The surface that the binder covers on this target, a histidine triad (HIT) family protein, is made of one face of a helix, the loops nearby and a little of the neighbouring strands. It mixes nonpolar side chains with charged ones. The binder is a helical minibinder of 91 residues.

Target sequence: MSVGTGVIDPEPGCVFCEIAAGTAPAKHRGDWISTIIFEPLNPVTPGHLLVAPRMHVRDAVEHAAVAASTMSDAASCVNMLRRIDPAYKSVNLITSVGAPATQTVFHLHIHIVPRRAGDNLMLPWSEPGDPS

Starting binder sequence: NLSPALQRMQKALNETLEAIKKSQALKSTMTIKQGREFSAMIMMYNWLKEKFEELAAAEELDVEAIEENLAISQNLAQYAKVVLADVEANQ

A model of the two together, with the target as the first chain:
Amino acid sequence: MSVGTGVIDPEPGCVFCEIAAGTAPAKHRGDWISTIIFEPLNPVTPGHLLVAPRMHVRDAVEHAAVAASTMSDAASCVNMLRRIDPAYKSVNLITSVGAPATQTVFHLHIHIVPRRAGDNLMLPWSEPGDPS
Amino acid sequence: NLSPALQRMQKALNETLEAIKKSQALKSTMTIKQGREFSAMIMMYNWLKEKFEELAAAEELDVEAIEENLAISQNLAQYAKVVLADVEANQ
Repeated sequence: MSVGTGVIDPEPGCVFCEIAAGTAPAKHRGDWISTIIFEPLNPVTPGHLLVAPRMHVRDAVEHAAVAASTMSDAASCVNMLRRIDPAYKSVNLITSVGAPATQTVFHLHIHIVPRRAGDNLMLPWSEPGDPS
Repeated sequence: NLSPALQRMQKALNETLEAIKKSQALKSTMTIKQGREFSAMIMMYNWLKEKFEELAAAEELDVEAIEENLAISQNLAQYAKVVLADVEANQ
């Protein structure tokens, strides 16, 4: 058990809480003190990861301190991975708040989305024919 | 039987594990920064170990994935030795 507490206040029925507890399957890539790092079921680019706090909070605005520490862990994760894997030299770090912003699991999570020139992954400010 | 590329990947992972064990023995002397790097190294080791097991268990040989992960595993072994040397310098 890498976490110092078995007392995380989980939300019943939350799949990310179950992943953090080890009661639902996921491809874990990190079991840190306050966060879990795992592969999404449907990665949008090679190396796409999710970083989620072990504490159940719905999104980045519900609990600012947890959001900040989760982003700090996401950044640390990328910084460490890029030392050994060049796929992580350029990434988007994305979190969504609310269903209109495409949030579907209401447990805070940050996407680490590796980017490559010409990968055609669209962002809100992308324009047709954008070379990146 | 492991392919030659998988054998090299396993060797790199074993070198990383040996560096982890030596660094673990010095854990009480680590600075906060060294401890964070050590924890990250363990995370990366566990990730590549699981990837190795997937690649080794696959019915079809995925040569491109094996070569990519071999290179990453070799980079990690180098990084693990740097972490160990840094912690040893505290002595």

All structures here are predicted, and every change in binding is computed from them rather than measured. Each design is made from the running best and compared with it, beginning with the starting binder.

## Design 1: position 72

With tyrosine in place of Ile72, the prediction is that binding hardly changes. The position lies in the binder's third helix. Neither this design nor the starting binder can be placed reliably on the target, so there are no contacts to compare, and Ile72 stays.

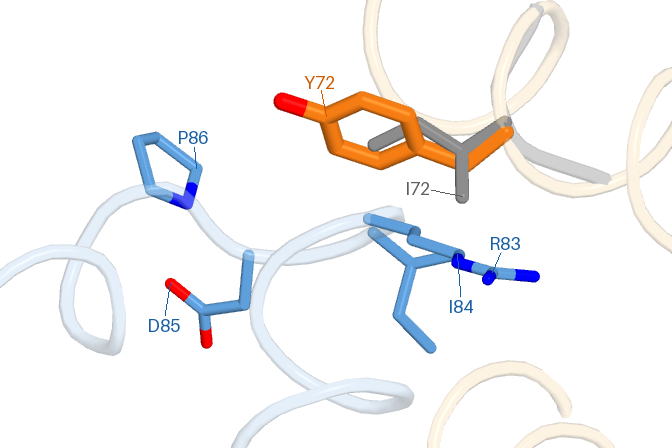
Tyrosine (orange) in place of binder Ile72 (gray), with the old binder laid onto the new pose and target Arg83, Ile84, Asp85 and Pro86 in blue. Throughout, dashed lines are the polar contacts of just the one model drawn; the discussion ignores those that don't recur across predictions.

## Design 2: position 50

Glutamine in place of Glu50 leaves an about equally good predicted binder. The mutation removes a negative charge from the second helix while keeping the side chain's size. How the binder sits remains uncertain, and the starting sequence is still the running best.

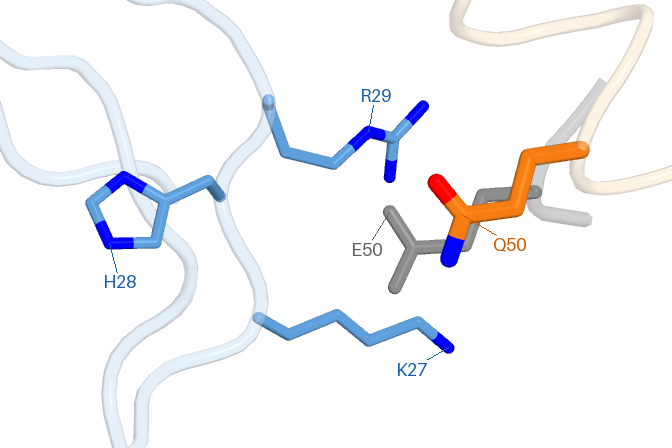
Glutamine in place of binder Glu50, with target Lys27, His28 and Arg29.

## Design 3: positions 36 and 82

The design with glutamine in place of Arg36 and aspartate in place of Val82 is predicted to bind far better than the running best. The binder now has a well-defined position, in which Gln36, on its second helix, rests against target Trp32 and Met80. Asp82, on the binder's third helix, makes no consistent contact with the target.

A neutral, shorter side chain may suit that nonpolar patch better than arginine does, but Asp82 could act indirectly, and the credit cannot be divided. Both mutations are carried forward.

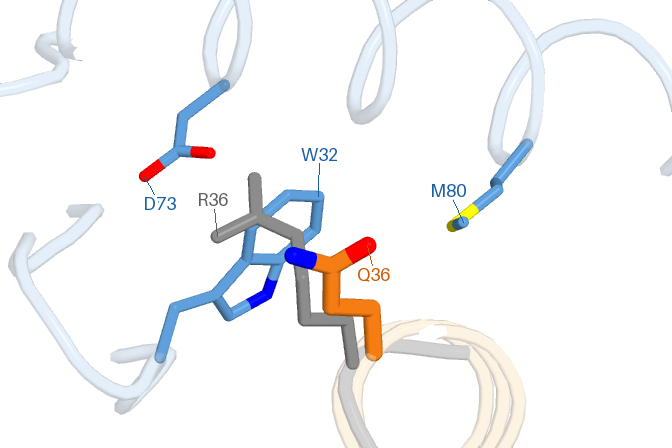
Glutamine in place of binder Arg36, with target Trp32, Asp73 and Met80.

## Design 4: position 79

With tryptophan in place of Tyr79, modelled binding drops steeply. Either ring on this third-helix position lies against target Arg83 and Ile84, but with tryptophan the binder shifts. Its Gln36 leaves target Trp32 and Met80, and its Ser39 loses a hydrogen bond to Trp32, while binder Trp47 picks up target Arg29. The larger ring seems to fit only at the second helix's expense, and it is not kept.

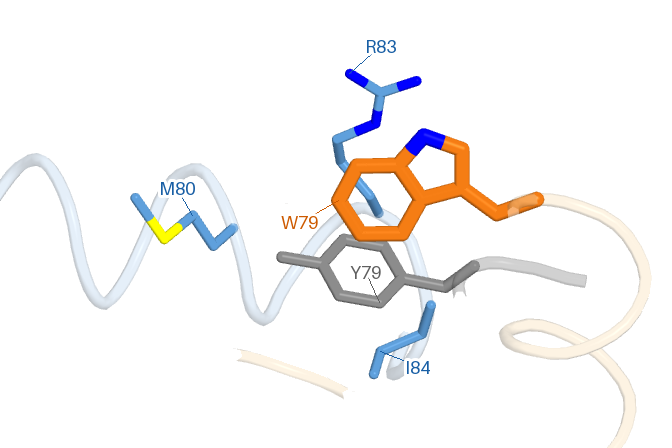
Tryptophan in place of binder Tyr79, with target Met80, Arg83 and Ile84.

## Design 5: position 50

Predicted binding with tyrosine in place of Glu50 trails that of the running best by a wide margin. The glutamate forms a hydrogen bond to target His28, whereas the tyrosine design has no dependable placement at all. Losing that bond or crowding the target loop with a ring could each be responsible. Glu50 stays.

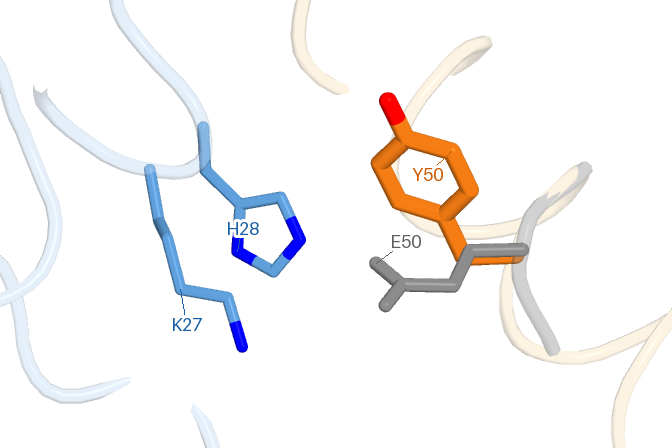
Tyrosine in place of binder Glu50, laid onto the earlier pose, with target Lys27 and His28.

## Design 6: position 79

The mutation is phenylalanine in place of Tyr79, and the binder's predicted hold on the target is tighter. The ring still lies against target Arg83 and Ile84. Elsewhere, binder Met43 gains contact with target Arg29, and the hydrogen bond from binder Ser39 to target Trp32 is lost.

Only a hydroxyl has gone, which suggests that a plain ring better suits the isoleucine and the aliphatic stem of the arginine. Together with the tryptophan result, this points to a compact, nonpolar ring. Phe79 joins the running best.

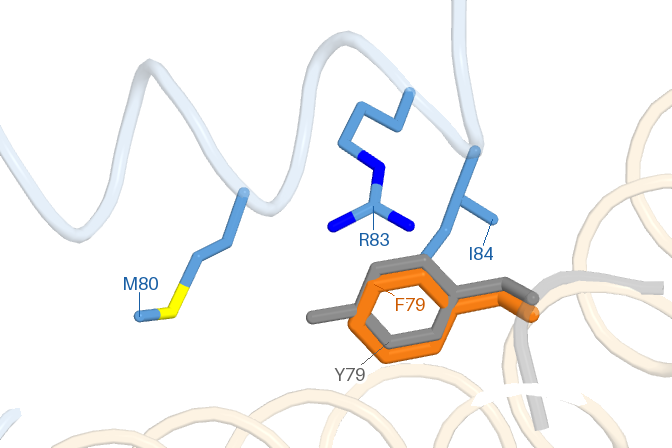
Phenylalanine in place of binder Tyr79, with target Met80, Arg83 and Ile84.

## Design 7: position 76

For phenylalanine in place of Leu76, the prediction is greatly reduced binding. The leucine, on the third helix, sits against target Ile84, whereas the phenylalanine only grazes target Met80. The binder moves: its Ile32 leaves target Ile33, and its Gln36 and Glu37 leave Met80.

A new hydrogen bond from binder Gln36 to target Asp73, and packing of binder Ser39 and Ala40 against target Trp32, do not compensate. The ring is probably too bulky here, and Leu76 stays.

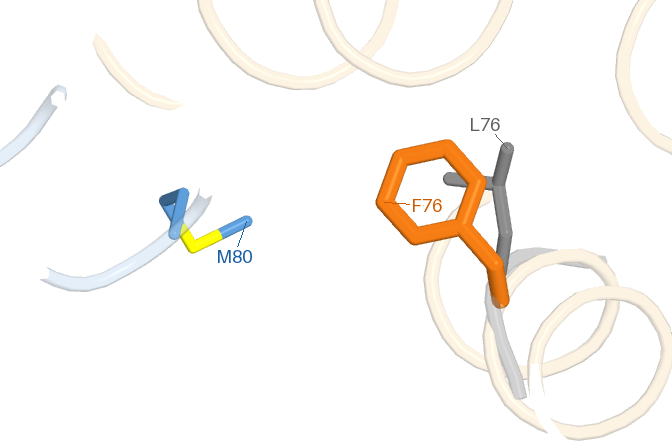
Phenylalanine in place of binder Leu76, with target Met80.

## Design 8: position 37

Isoleucine in place of Glu37 leaves a much weaker predicted binder. From the second helix, the glutamate both touches target Met80 and forms a salt bridge with target Arg83. Isoleucine keeps the methionine contact but cannot pair with a charge, and binder Met43 also loses target Leu49. The missing salt bridge is the likeliest cause, and Glu37 is retained.

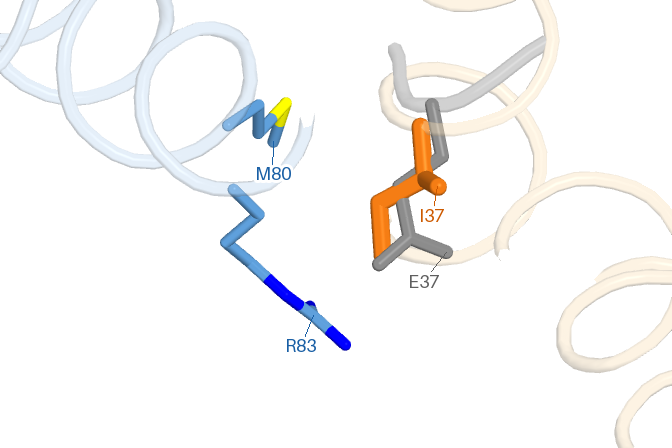
Isoleucine in place of binder Glu37, with target Met80 and Arg83.

## Design 9: position 40

The design with isoleucine in place of Ala40 is a better predicted binder than the running best. Alanine, on the second helix, scarcely reaches target Leu81, while isoleucine lies against Trp32, Met80 and Leu81 together. Binder Met43 meanwhile trades target Arg29 and Gly30 for His28. The larger side chain appears to fill a hydrophobic hollow that a methyl group leaves mostly empty. Ile40 is carried forward.

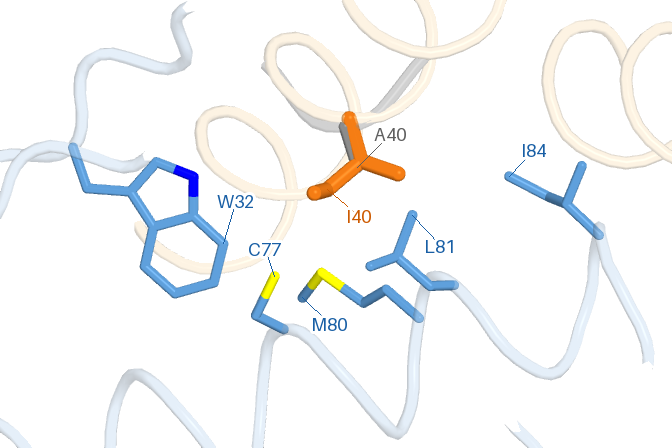
Isoleucine in place of binder Ala40, with target Trp32, Cys77, Met80, Leu81 and Ile84.

## Design 10: position 27

With tyrosine in place of the binder's Lys27, modelled binding holds steady. The lysine, on the first helix, has no lasting contact with the target. Tyrosine forms hydrogen bonds to the backbone of target Met1 and Ser2 and leans on Met1. Chain ends are often mobile, which may be why these contacts bring no clear benefit. Lys27 stays.

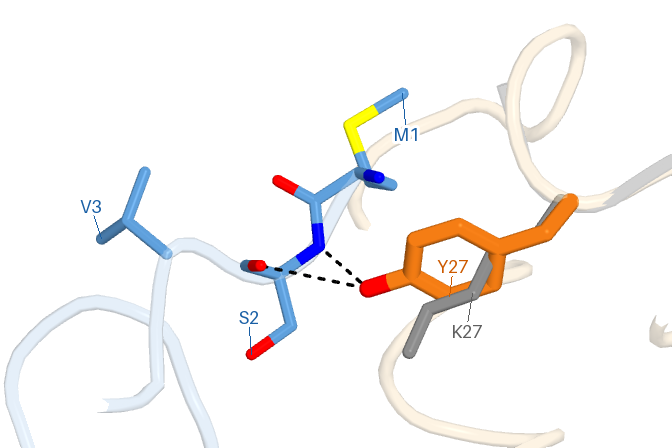
Tyrosine in place of binder Lys27, with target Met1, Ser2 and Val3.

## Design 11: positions 50 and 79

With asparagine in place of Glu50 and aspartate in place of Phe79, predicted binding trails that of the running best. Binder Glu50 by now only brushes target Lys27 and His28, and asparagine brushes just His28. Binder Asp79 keeps contact with target Ile84 and replaces the ring's packing against target Arg83 with a salt bridge. Binder Gln36 gains a backbone hydrogen bond with target Trp32.

The new charge pair may not repay the loss of nonpolar surface, although the mutation at position 50 could also contribute. Neither is kept.

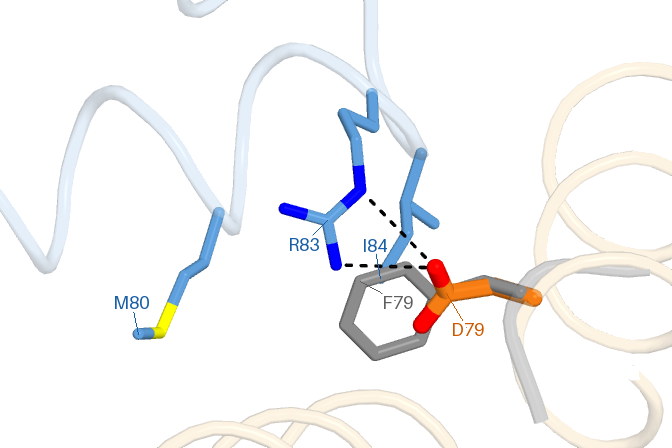
Aspartate in place of binder Phe79, with target Met80, Arg83 and Ile84.

## Design 12: position 27

The mutation is arginine in place of the binder's Lys27, and the predicted hold is neither tighter nor looser. Both side chains are long and positively charged, and neither settles against the target, so there is little for the exchange to alter. The running best is unchanged.

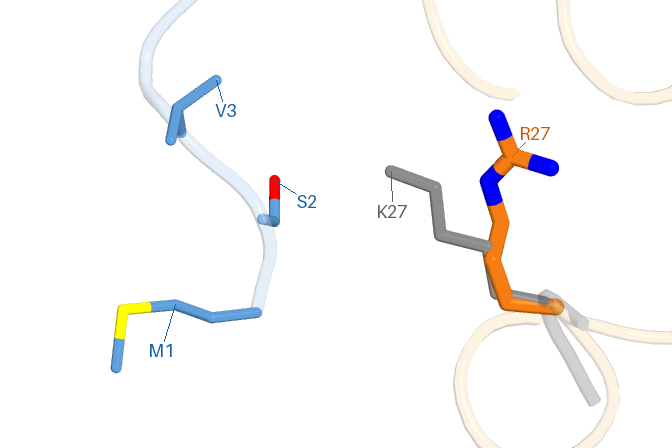
Arginine in place of binder Lys27, with target Met1, Ser2 and Val3.

## Design 13: position 36

For isoleucine in place of Gln36, the prediction is sharply reduced binding. Isoleucine meets target Trp32 and Met80 just as glutamine does, and binder Met43 adds a contact with target Leu81, so the contacts do not account for the result. Nonpolar neighbours are evidently no guarantee that a more hydrophobic residue will help. Gln36 stays.

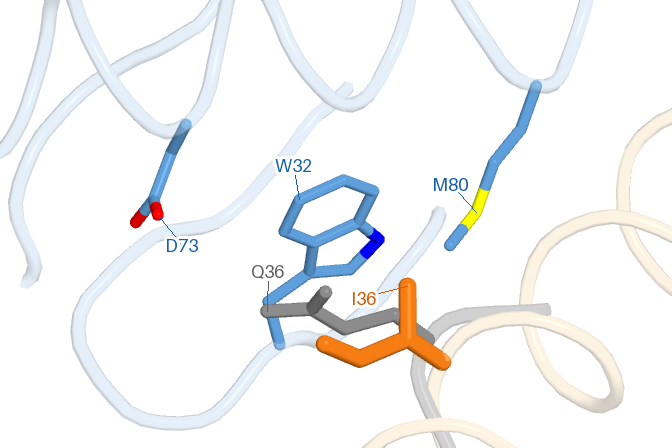
Isoleucine in place of binder Gln36, with target Trp32, Asp73 and Met80.

## Design 14: positions 40 and 50

Tryptophan in place of Ile40, together with tyrosine in place of Glu50, leaves a far weaker predicted binder. In the running best, Ile40 nestles among target Trp32, Met80 and Leu81, and Glu50 skims target Lys27 and His28. The new design cannot be positioned with any certainty. Tryptophan may overfill the hollow, but Tyr50 alone has a similar effect in design 5, so the tryptophan cannot be judged separately. Both are set aside.

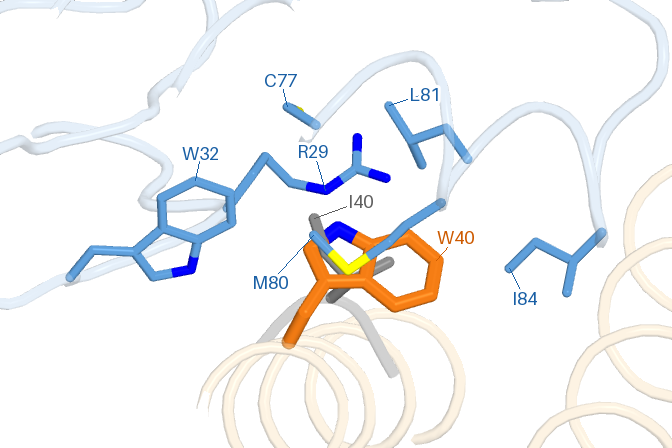
Tryptophan in place of binder Ile40, with target Arg29, Trp32, Cys77, Met80, Leu81 and Ile84.

## Design 15: position 66

The design with glutamate in place of Ile66 is predicted to bind about as well as the running best. Neither residue engages the target from this point on the third helix, which probably explains why so large a change in chemistry is tolerated. Ile66 stays.

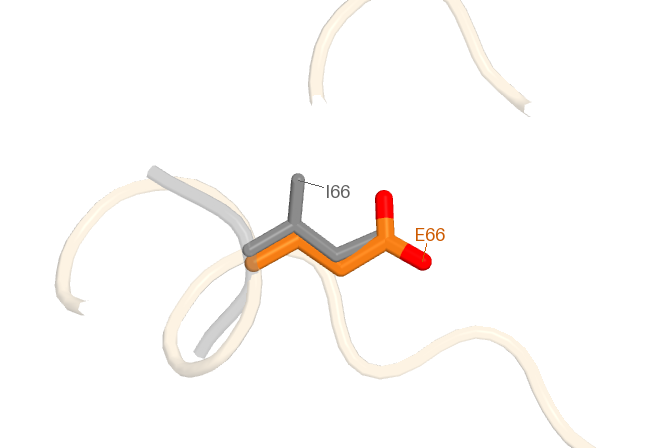
Glutamate in place of binder Ile66, with no target residue near enough to draw.

## Design 16: positions 36 and 37

With tryptophan in place of both Gln36 and Glu37, modelled binding falls a long way. Binder Trp36 keeps target Trp32 and Met80 and spreads onto Asp73, Ser76 and Cys77. Binder Trp37 still touches Met80, but the salt bridge to target Arg83 is gone. Binder Ile40 gains target Cys77, and binder Met43 exchanges target His28 for Leu81.

Broader contact does not make a better design here. The lost salt bridge echoes design 8, though either tryptophan could be costly, and neither is kept.

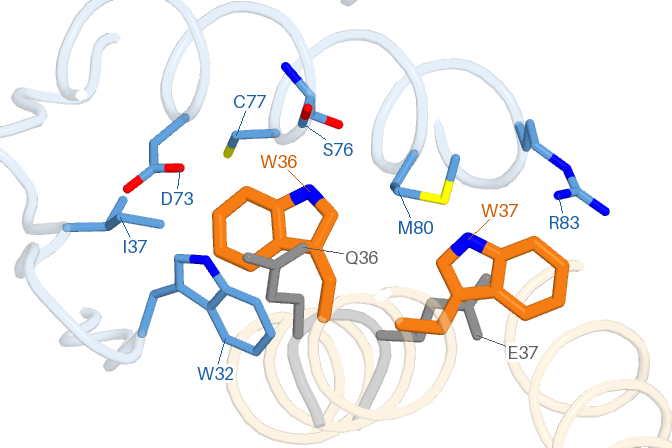
Tryptophan in place of binder Gln36 and Glu37, with target Trp32, Ile37, Asp73, Ser76, Cys77, Met80 and Arg83.

## Design 17: position 27

Predicted binding with valine in place of the binder's Lys27 resembles that of the running best. Valine makes a backbone hydrogen bond with target Ser2, where lysine has no regular partner. As with tyrosine, reaching the end of the target chain seems to count for little, and Lys27 remains.

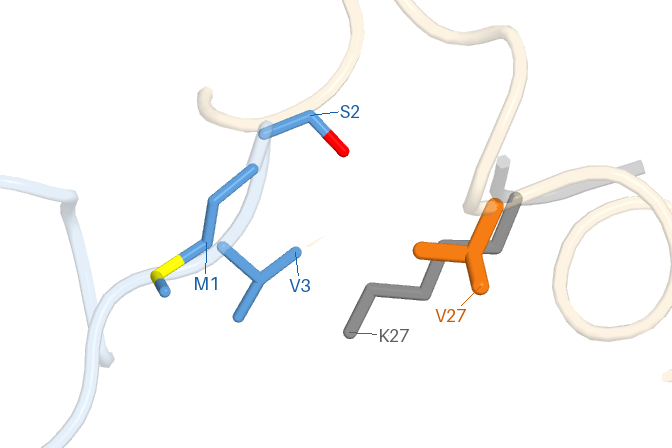
Valine in place of binder Lys27, with target Met1, Ser2 and Val3.

## Design 18: positions 40 and 72

The mutations are glutamate in place of Ile40 and tyrosine in place of Ile72, and the predicted hold is much looser. Binder Glu40 keeps target Trp32 and Met80 but loses Leu81, while binder Tyr72 keeps target Ile84 but loses Asp85. The binder shifts, drawing its Ile32 off target Ile33 and its Gln36 and Glu37 off Met80. Its Ser39 and Met43 now lean on target Trp32, and Met43 also reaches target Arg29.

Burying a charge in the hydrophobic hollow is a plausible cause. Tyr72 is not cleared by design 1, however, because that comparison lacks a defined interface. Neither mutation is kept.

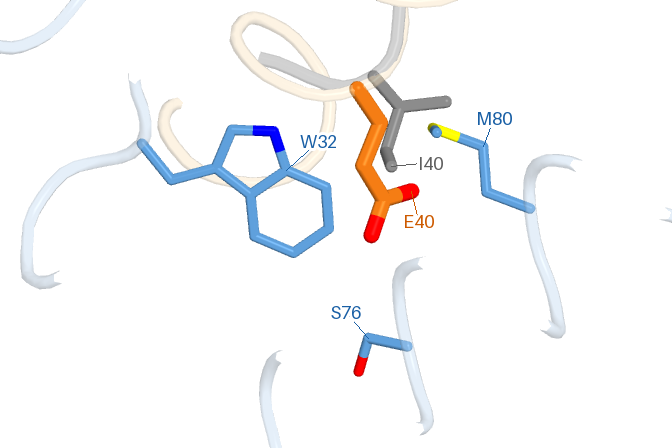
Glutamate in place of binder Ile40, with target Trp32, Ser76 and Met80.

## What the predictions favor

The best design overall is design 9, which differs from the start by Gln36, Ile40, Phe79 and Asp82. It is predicted to bind far better than the starting binder, through a confidently modelled interface.

Its sequence: NLSPALQRMQKALNETLEAIKKSQALKSTMTIKQGQEFSIMIMMYNWLKEKFEELAAAEELDVEAIEENLAISQNLAQFAKDVLADVEANQ

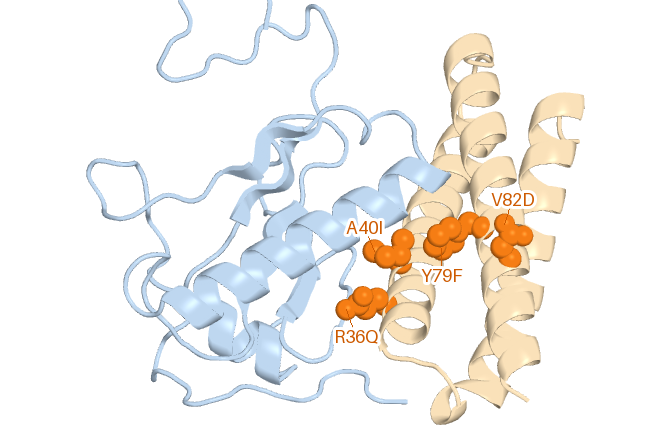
The whole final complex, with the target in pale blue, the binder in pale orange and the side chains that differ from the start as orange spheres.

The predictions favor a binder whose second and third helices cover target Trp32, Met80, Leu81 and Ile84. On the second helix, they prefer a medium-sized hydrophobic residue such as isoleucine at position 40, glutamine at 36, and glutamate at 37 to pair with target Arg83. On the third, they prefer leucine at 76 and phenylalanine at 79, both against target Ile84, which binder Ile72 also touches.

Other interface positions are untested. Binder Ile32, Met43, Met44 and Trp47 supply packing, Ser39 and Asn75 form hydrogen bonds to target Trp32 and the backbone of target Ile84 respectively, and binder Glu68 pairs with target Arg116. Mutations at binder positions 27 and 66 make little predicted difference.

The predictions argue against larger rings at 76 and 79, tyrosine at 50, and isoleucine at 36 or 37. With less certainty, since the evidence comes from paired mutations, they also disfavor a negative charge at 40 or 79 and tryptophan at 36, 37 or 40. What they favor is filling the hydrophobic hollow without displacing the helices or giving up the salt bridge from binder Glu37 to target Arg83.